Designing a minibinder against thymidylate kinase

An aspartate in the phosphate-binding loop marked the site on this target, a thymidylate kinase from Thermotogota, and two helices of a 74-residue minibinder converged on it. Binding was never measured; every structure and outcome here came from a structure prediction model.

Target sequence: MFISFEGIDGSGKSTQVALFREYLERNSMEYVFIREPGGTQAGEDIREILLHNEYKLFPETELLLFMASRAQIVREVIIPALKKKKLVLADRFLDSSVAYQGYGRGLSIQMVTTLNEFSTGGVTPHLTLFIDVPVDVAVKRMRREMKHDKIEMESLDFFKRVRQGYLELAKRDPKRILVIDGTMSVEKIHEQVVKEFLLCLKKLGHGL

Starting binder: MAKVDFGRLYMLISMQVDDDDTYPVLIRAGREVQRQAESKDKKKKKETNAQVMKKVLKEHKKEKKRDEALGRRR

That aspartate, the target's Asp9, was hydrogen bonded to Tyr10 in the binder's first helix and Thr22 in its second. The first helix also covered the target's Leu50, Leu51, Phe66, Tyr100 and Phe158, while the second lay against target Met142, Ile151 and Phe159. Each step made substitutions in the reference, meaning the best binder so far.

1. Phe6Tyr + Thr22Asn was predicted to weaken binding, so the starting design remained the reference. In the first helix, Tyr6 traded packing against the target's Ile151 for hydrogen bonds to that residue's backbone and to Glu154. Asn22 engaged target Asp9 as threonine had, but binder Tyr10 lost touch with target Phe159. The lost packing may have outweighed the new bonds, though neither substitution was isolated.

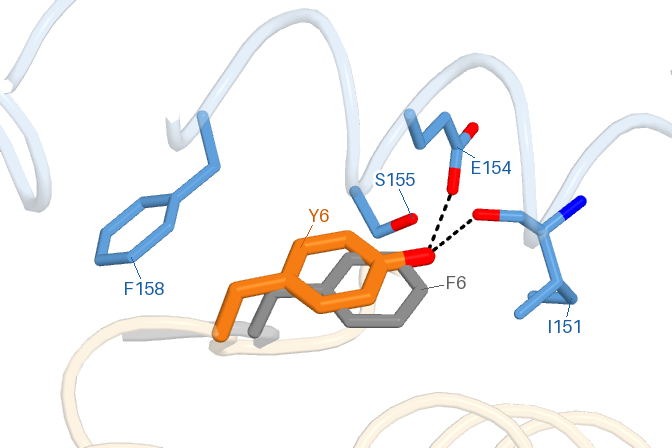
Phe6Tyr is shown with the old side chain gray, the new one orange, and target Ile151, Glu154, Ser155 and Phe158 blue. Here and below, any dashes link polar atoms that lie close in one sampled model; the description keeps to bonds found in a majority of the models.

2. Asp5Asn + Ile27Arg was predicted to weaken binding greatly and was dropped. Asp5, just before the first helix, had formed a salt bridge with target Arg105, and Ile27 in the second helix had rested on target Ile151 and Glu152. The variant could not be placed reliably; losing an ion pair while charging a hydrophobic contact was a plausible cause.

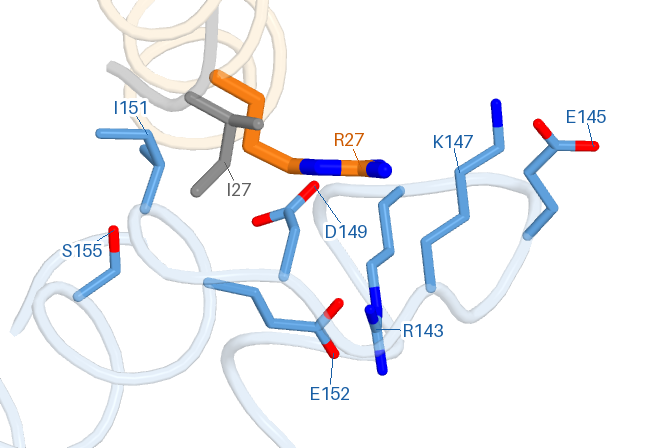
Ile27Arg is shown with target Arg143, Lys147, Ile151 and Glu152.

3. Phe6Tyr + Gly30Ala strengthened predicted binding and became the reference. Tyr6 again hydrogen bonded to target Glu154. In the second helix, Gly30 had only grazed target Ile151, whereas alanine settled against it. A methyl group that adds packing and favors a helix seemed the likelier contributor, but it was not tested alone.

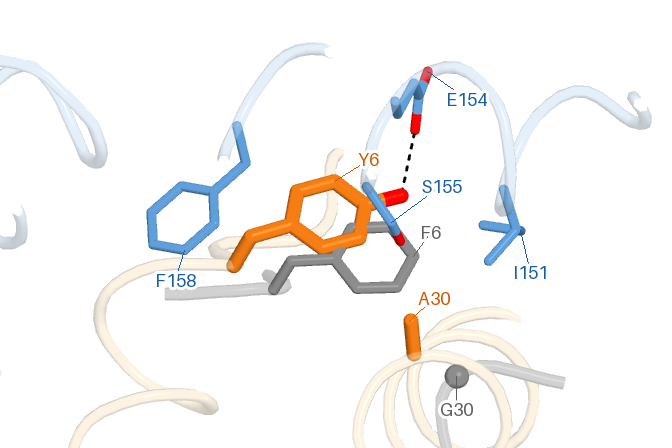
Phe6Tyr + Gly30Ala is shown with target Ile151, Glu154, Ser155 and Phe158.

4. Met1Gln + Tyr6Phe + Arg8Ser left predicted binding essentially unchanged, and the reference stood. Position 1 made no lasting contact either way, and Phe6 gave up the bond to target Glu154. In the first helix, Arg8 had paired with target Glu62 and bonded to the Leu57 backbone; serine made just a hydrogen bond to Glu62. Relief of repulsion from target Arg105 may have offset these losses.

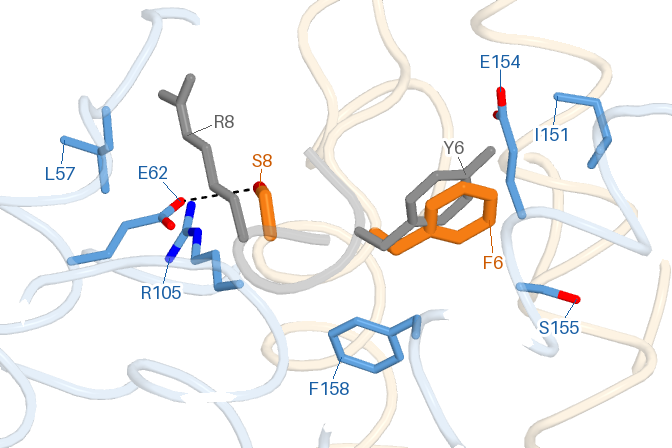
Tyr6Phe + Arg8Ser is shown with target Leu57, Glu62, Arg105, Glu154 and Phe158.

5. With Asp21Glu + Pro24Asp, predicted binding weakened sharply, and neither was kept. Asp21, in the loop between the helices, had no stable partner, while Pro24 had leaned on target Arg144. No dependable complex emerged. Proline often suits a helix's first turn, so replacing it may have disturbed the start of the second helix.

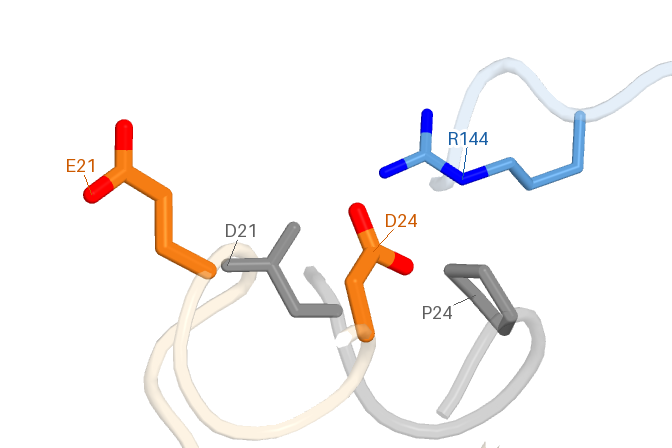
Asp21Glu + Pro24Asp is overlaid on the reference pose beside target Arg144.

6. Arg8Trp + Met11Leu + Thr48Tyr was predicted to weaken binding and was set aside. Tryptophan only brushed the target, forfeiting arginine's salt bridge to target Glu62. Leu11 preserved methionine's contacts with target Glu62 and Phe66, and loop residue 48 lost an already marginal contact. Unlike serine, tryptophan made no hydrogen bond to Glu62, which may have mattered, although binder Asp19 and Ala30 also lost contacts.

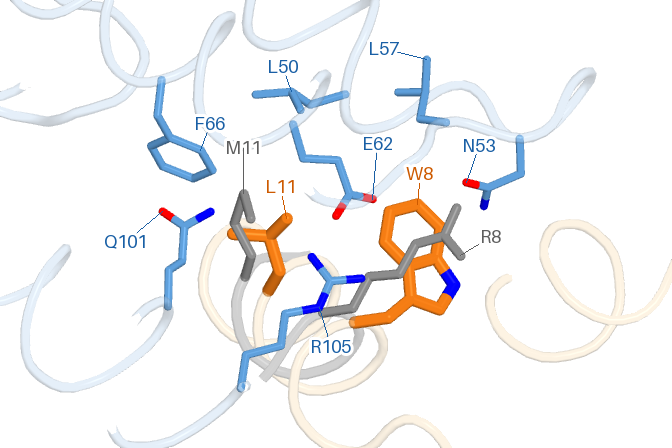
Arg8Trp + Met11Leu is shown with target Asn53, Glu62, Phe66 and Arg105.

7. Asp19His + Ala30Trp + His60Ser weakened binding in the model, leaving the reference in place. Loop residue Asp19 had bridged the target's Lys13 and Arg92; histidine still touched both and gained a backbone bond to target Gly10, but formed neither salt bridge. Trp30 stayed on target Ile151 and bonded to Glu154, which binder Tyr6 released. Position 60 had no steady contact. Either the lost charge or the added bulk could have been responsible.

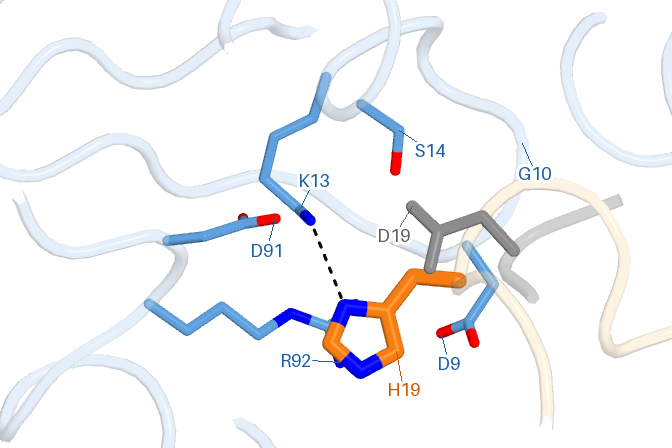
Asp19His is shown with target Asp9, Gly10, Lys13, Ser14 and Arg92.

8. Asp5Glu + Arg8Glu was predicted to weaken binding severely and was discarded. The old side chains had complemented target Arg105 and Glu62, respectively, and the new ones could not be positioned with confidence. Reversing the charge at position 8 probably set one carboxylate against another, though the longer side chain at 5 might also have contributed.

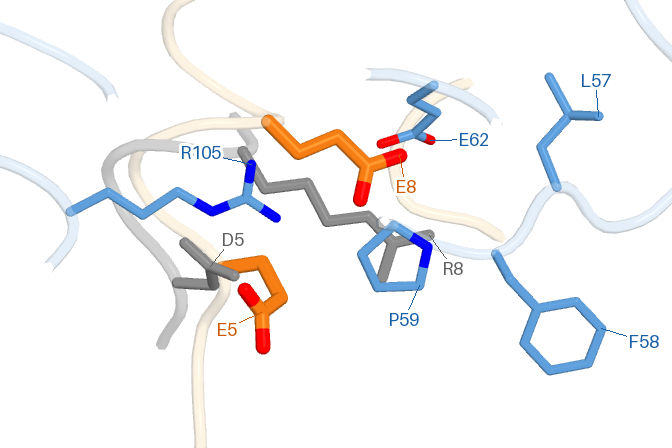
Asp5Glu + Arg8Glu is overlaid on the reference pose with target Leu57, Pro59, Glu62 and Arg105.

9. Gly7Asn + Tyr10Glu greatly weakened predicted binding and was not retained. In the first helix, Gly7 had made a backbone hydrogen bond to target Gln101, and Tyr10 had nestled among target Asp9, Tyr100, Phe158 and Phe159. The variant's placement was uncertain, but a carboxylate would be expected to fare badly between aromatic rings and an aspartate, and asparagine may have lacked room.

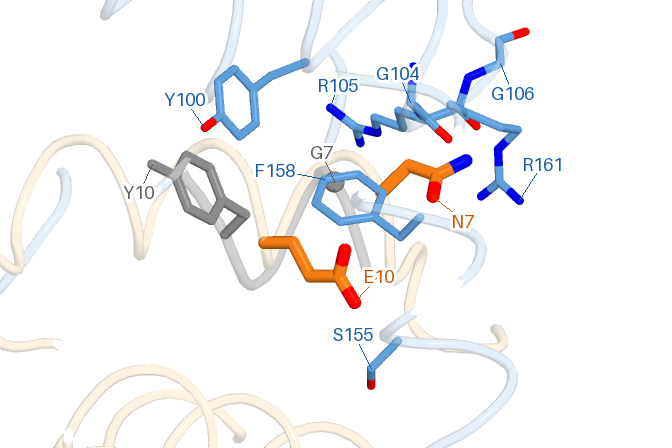
Gly7Asn + Tyr10Glu is overlaid on the reference pose with target Tyr100, Arg105 and Phe158.

10. For Met15Phe + Asp21Tyr the prediction was weaker binding, and the reference held. Met15 in the first helix had reached target Pro37, Arg47, Leu50 and Leu51; phenylalanine missed Leu50, perhaps because a rigid ring followed the surface less well. Tyr21 only skimmed target Met142, and nearby binder Asp19 lost its salt bridge to target Arg92. New contacts with target Asn53 apparently did not compensate.

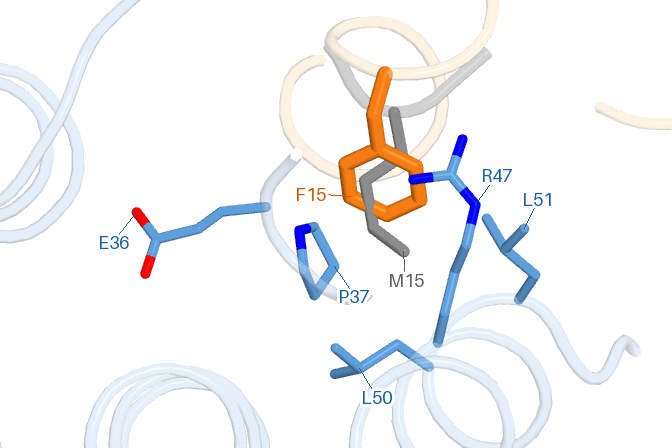
Met15Phe is shown with target Pro37, Arg47, Leu50 and Leu51.

11. Tyr10Ile + Ser14Gln was predicted to strengthen binding, and both were carried forward. Isoleucine surrendered tyrosine's hydrogen bonds to target Asp9 and Arg92 but stayed against Tyr100, Phe158 and Phe159. One turn along, where the binder's Ser14 had lacked a partner, glutamine hydrogen bonded to target Asp9 and Tyr100. The pair seemed to divide tyrosine's work, one supplying the nonpolar surface and the other the polar group.

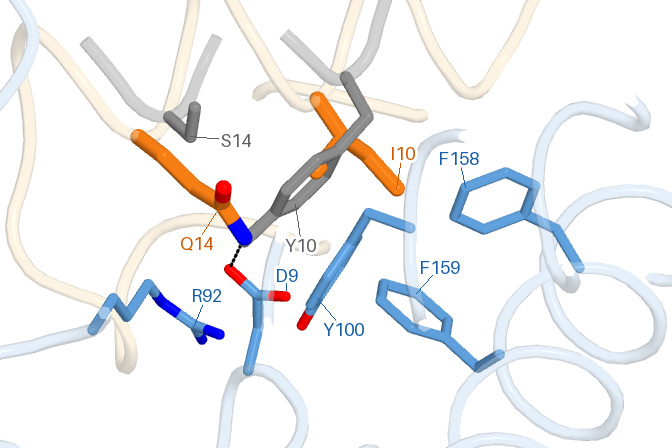
Tyr10Ile + Ser14Gln is shown with target Asp9, Arg92, Tyr100, Phe158 and Phe159.

12. Tyr6Phe + Pro24His made predicted binding much weaker and was rejected. Tyr6 had bonded to target Glu154 and the Ile151 backbone, and Pro24 had lightly touched target Met142 and Arg144; the variant gave no trustworthy arrangement. Since Phe6 had been tolerated in step 4, suspicion fell on replacing the proline, as in step 5.

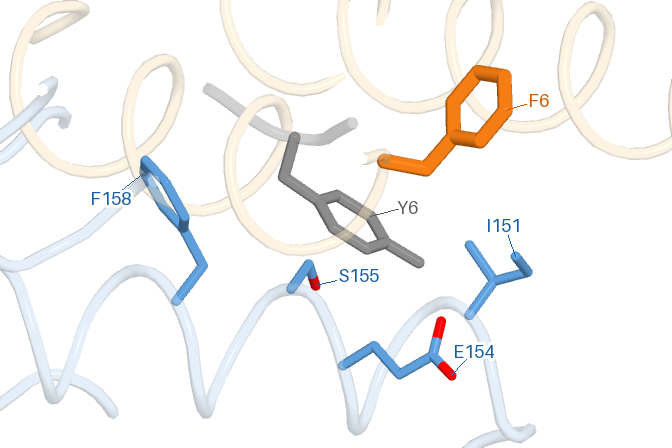
Tyr6Phe is overlaid on the reference pose with target Ile151, Glu154, Ser155 and Phe158.

13. Val17Asn + Thr22Asn + Lys55Arg strengthened modelled binding and gave a new reference. Neither loop position 17 nor third-helix position 55 held a target contact before or after, and Asn22 met target Asp9 as threonine had. Elsewhere, binder Ile10 gained target Asp9, and binder Tyr23 gained target Ser155 and Phe159. The substituted residues' own contacts did not explain the gain, and Asn22 had been part of a losing pair in step 1.

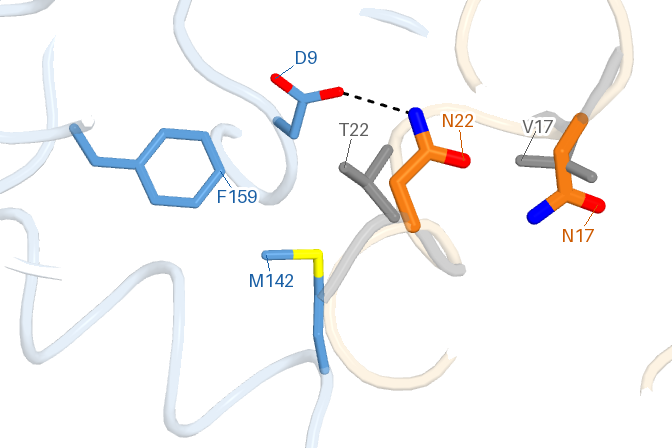
Val17Asn + Thr22Asn is shown with target Asp9, Met142 and Phe159.

14. Tyr6Glu + Gln16Arg was predicted to weaken binding drastically, so the reference stayed. Tyr6 had lain against target Glu154, Ser155 and Phe158, and Gln16, ending the first helix, against target Leu51. No reliable new contacts could be read. Exchanging an aromatic ring for a negative charge beside Glu154 was a likely cost, though binder Arg16 could not be cleared.

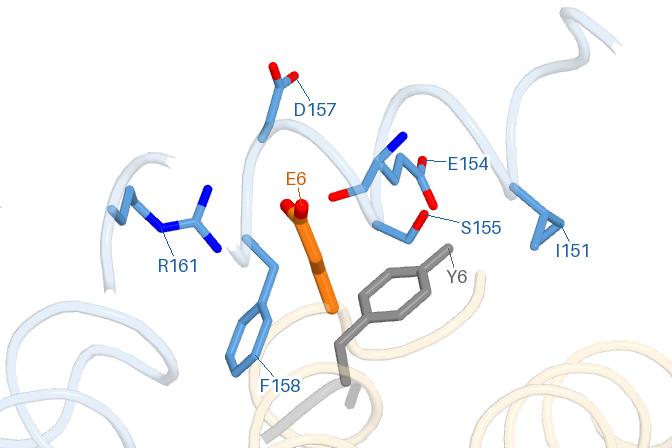
Tyr6Glu is overlaid on the reference pose with target Glu154, Asp157 and Phe158.

15. Asn22Arg + Tyr23His weakened predicted binding by a wide margin and was not adopted. Arg22 replaced a hydrogen bond to target Asp9 with a salt bridge, but came close to target Arg92. His23 retained target Val139, Met142 and Ser155 while losing Arg143 and Phe159. Repulsion and the smaller ring's reduced coverage probably outweighed the new ion pair.

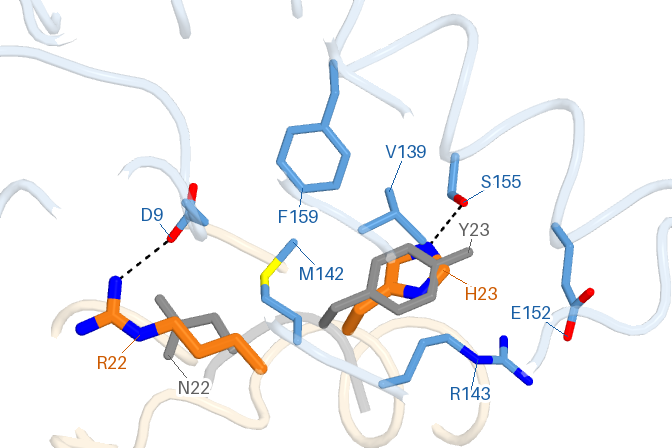
Asn22Arg + Tyr23His is shown with target Asp9, Val139, Met142, Arg143 and Phe159.

The best design came from step 13 and was predicted to bind far more strongly than the start. It carried Phe6Tyr + Tyr10Ile + Ser14Gln + Val17Asn + Thr22Asn + Gly30Ala + Lys55Arg.

Final binder: MAKVDYGRLIMLIQMQNDDDDNYPVLIRAAREVQRQAESKDKKKKKETNAQVMKRVLKEHKKEKKRDEALGRRR

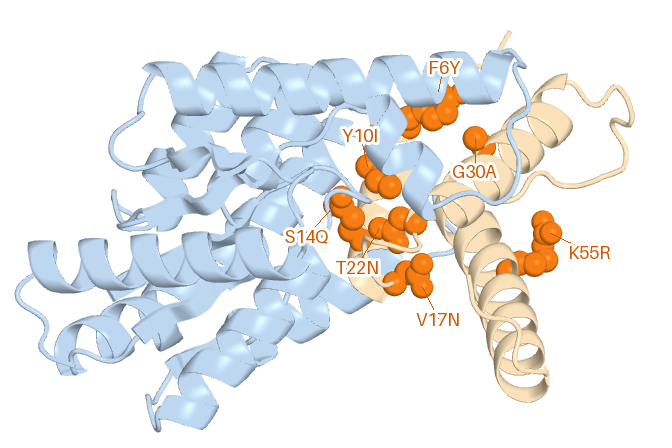
The final complex is shown with the target pale blue, the binder pale orange, and side chains that differ from the start as orange spheres.

Because substitutions always came in groups, preferences at single positions remained inferences. For packing, the predictions favored an aromatic ring at binder position 6 against target Phe158, a flexible methionine at 15 against target Leu50 and Leu51, tyrosine at 23 across target Val139 and Phe159, and isoleucine at 27 with a small alanine at 30 beside target Ile151 and Glu152. Around target Asp9 and Tyr100, they favored a hydrophobic residue at 10 paired with glutamine at 14, and a compact, neutral hydrogen bond donor at 22.

They also favored aspartate at 5 for target Arg105, aspartate at 19 for target Lys13 and Arg92, and a side chain at 8 that bonded to target Glu62. They went against variants that put acids at 6, 8 or 10, put arginine at 22 or 27, or removed the proline at 24.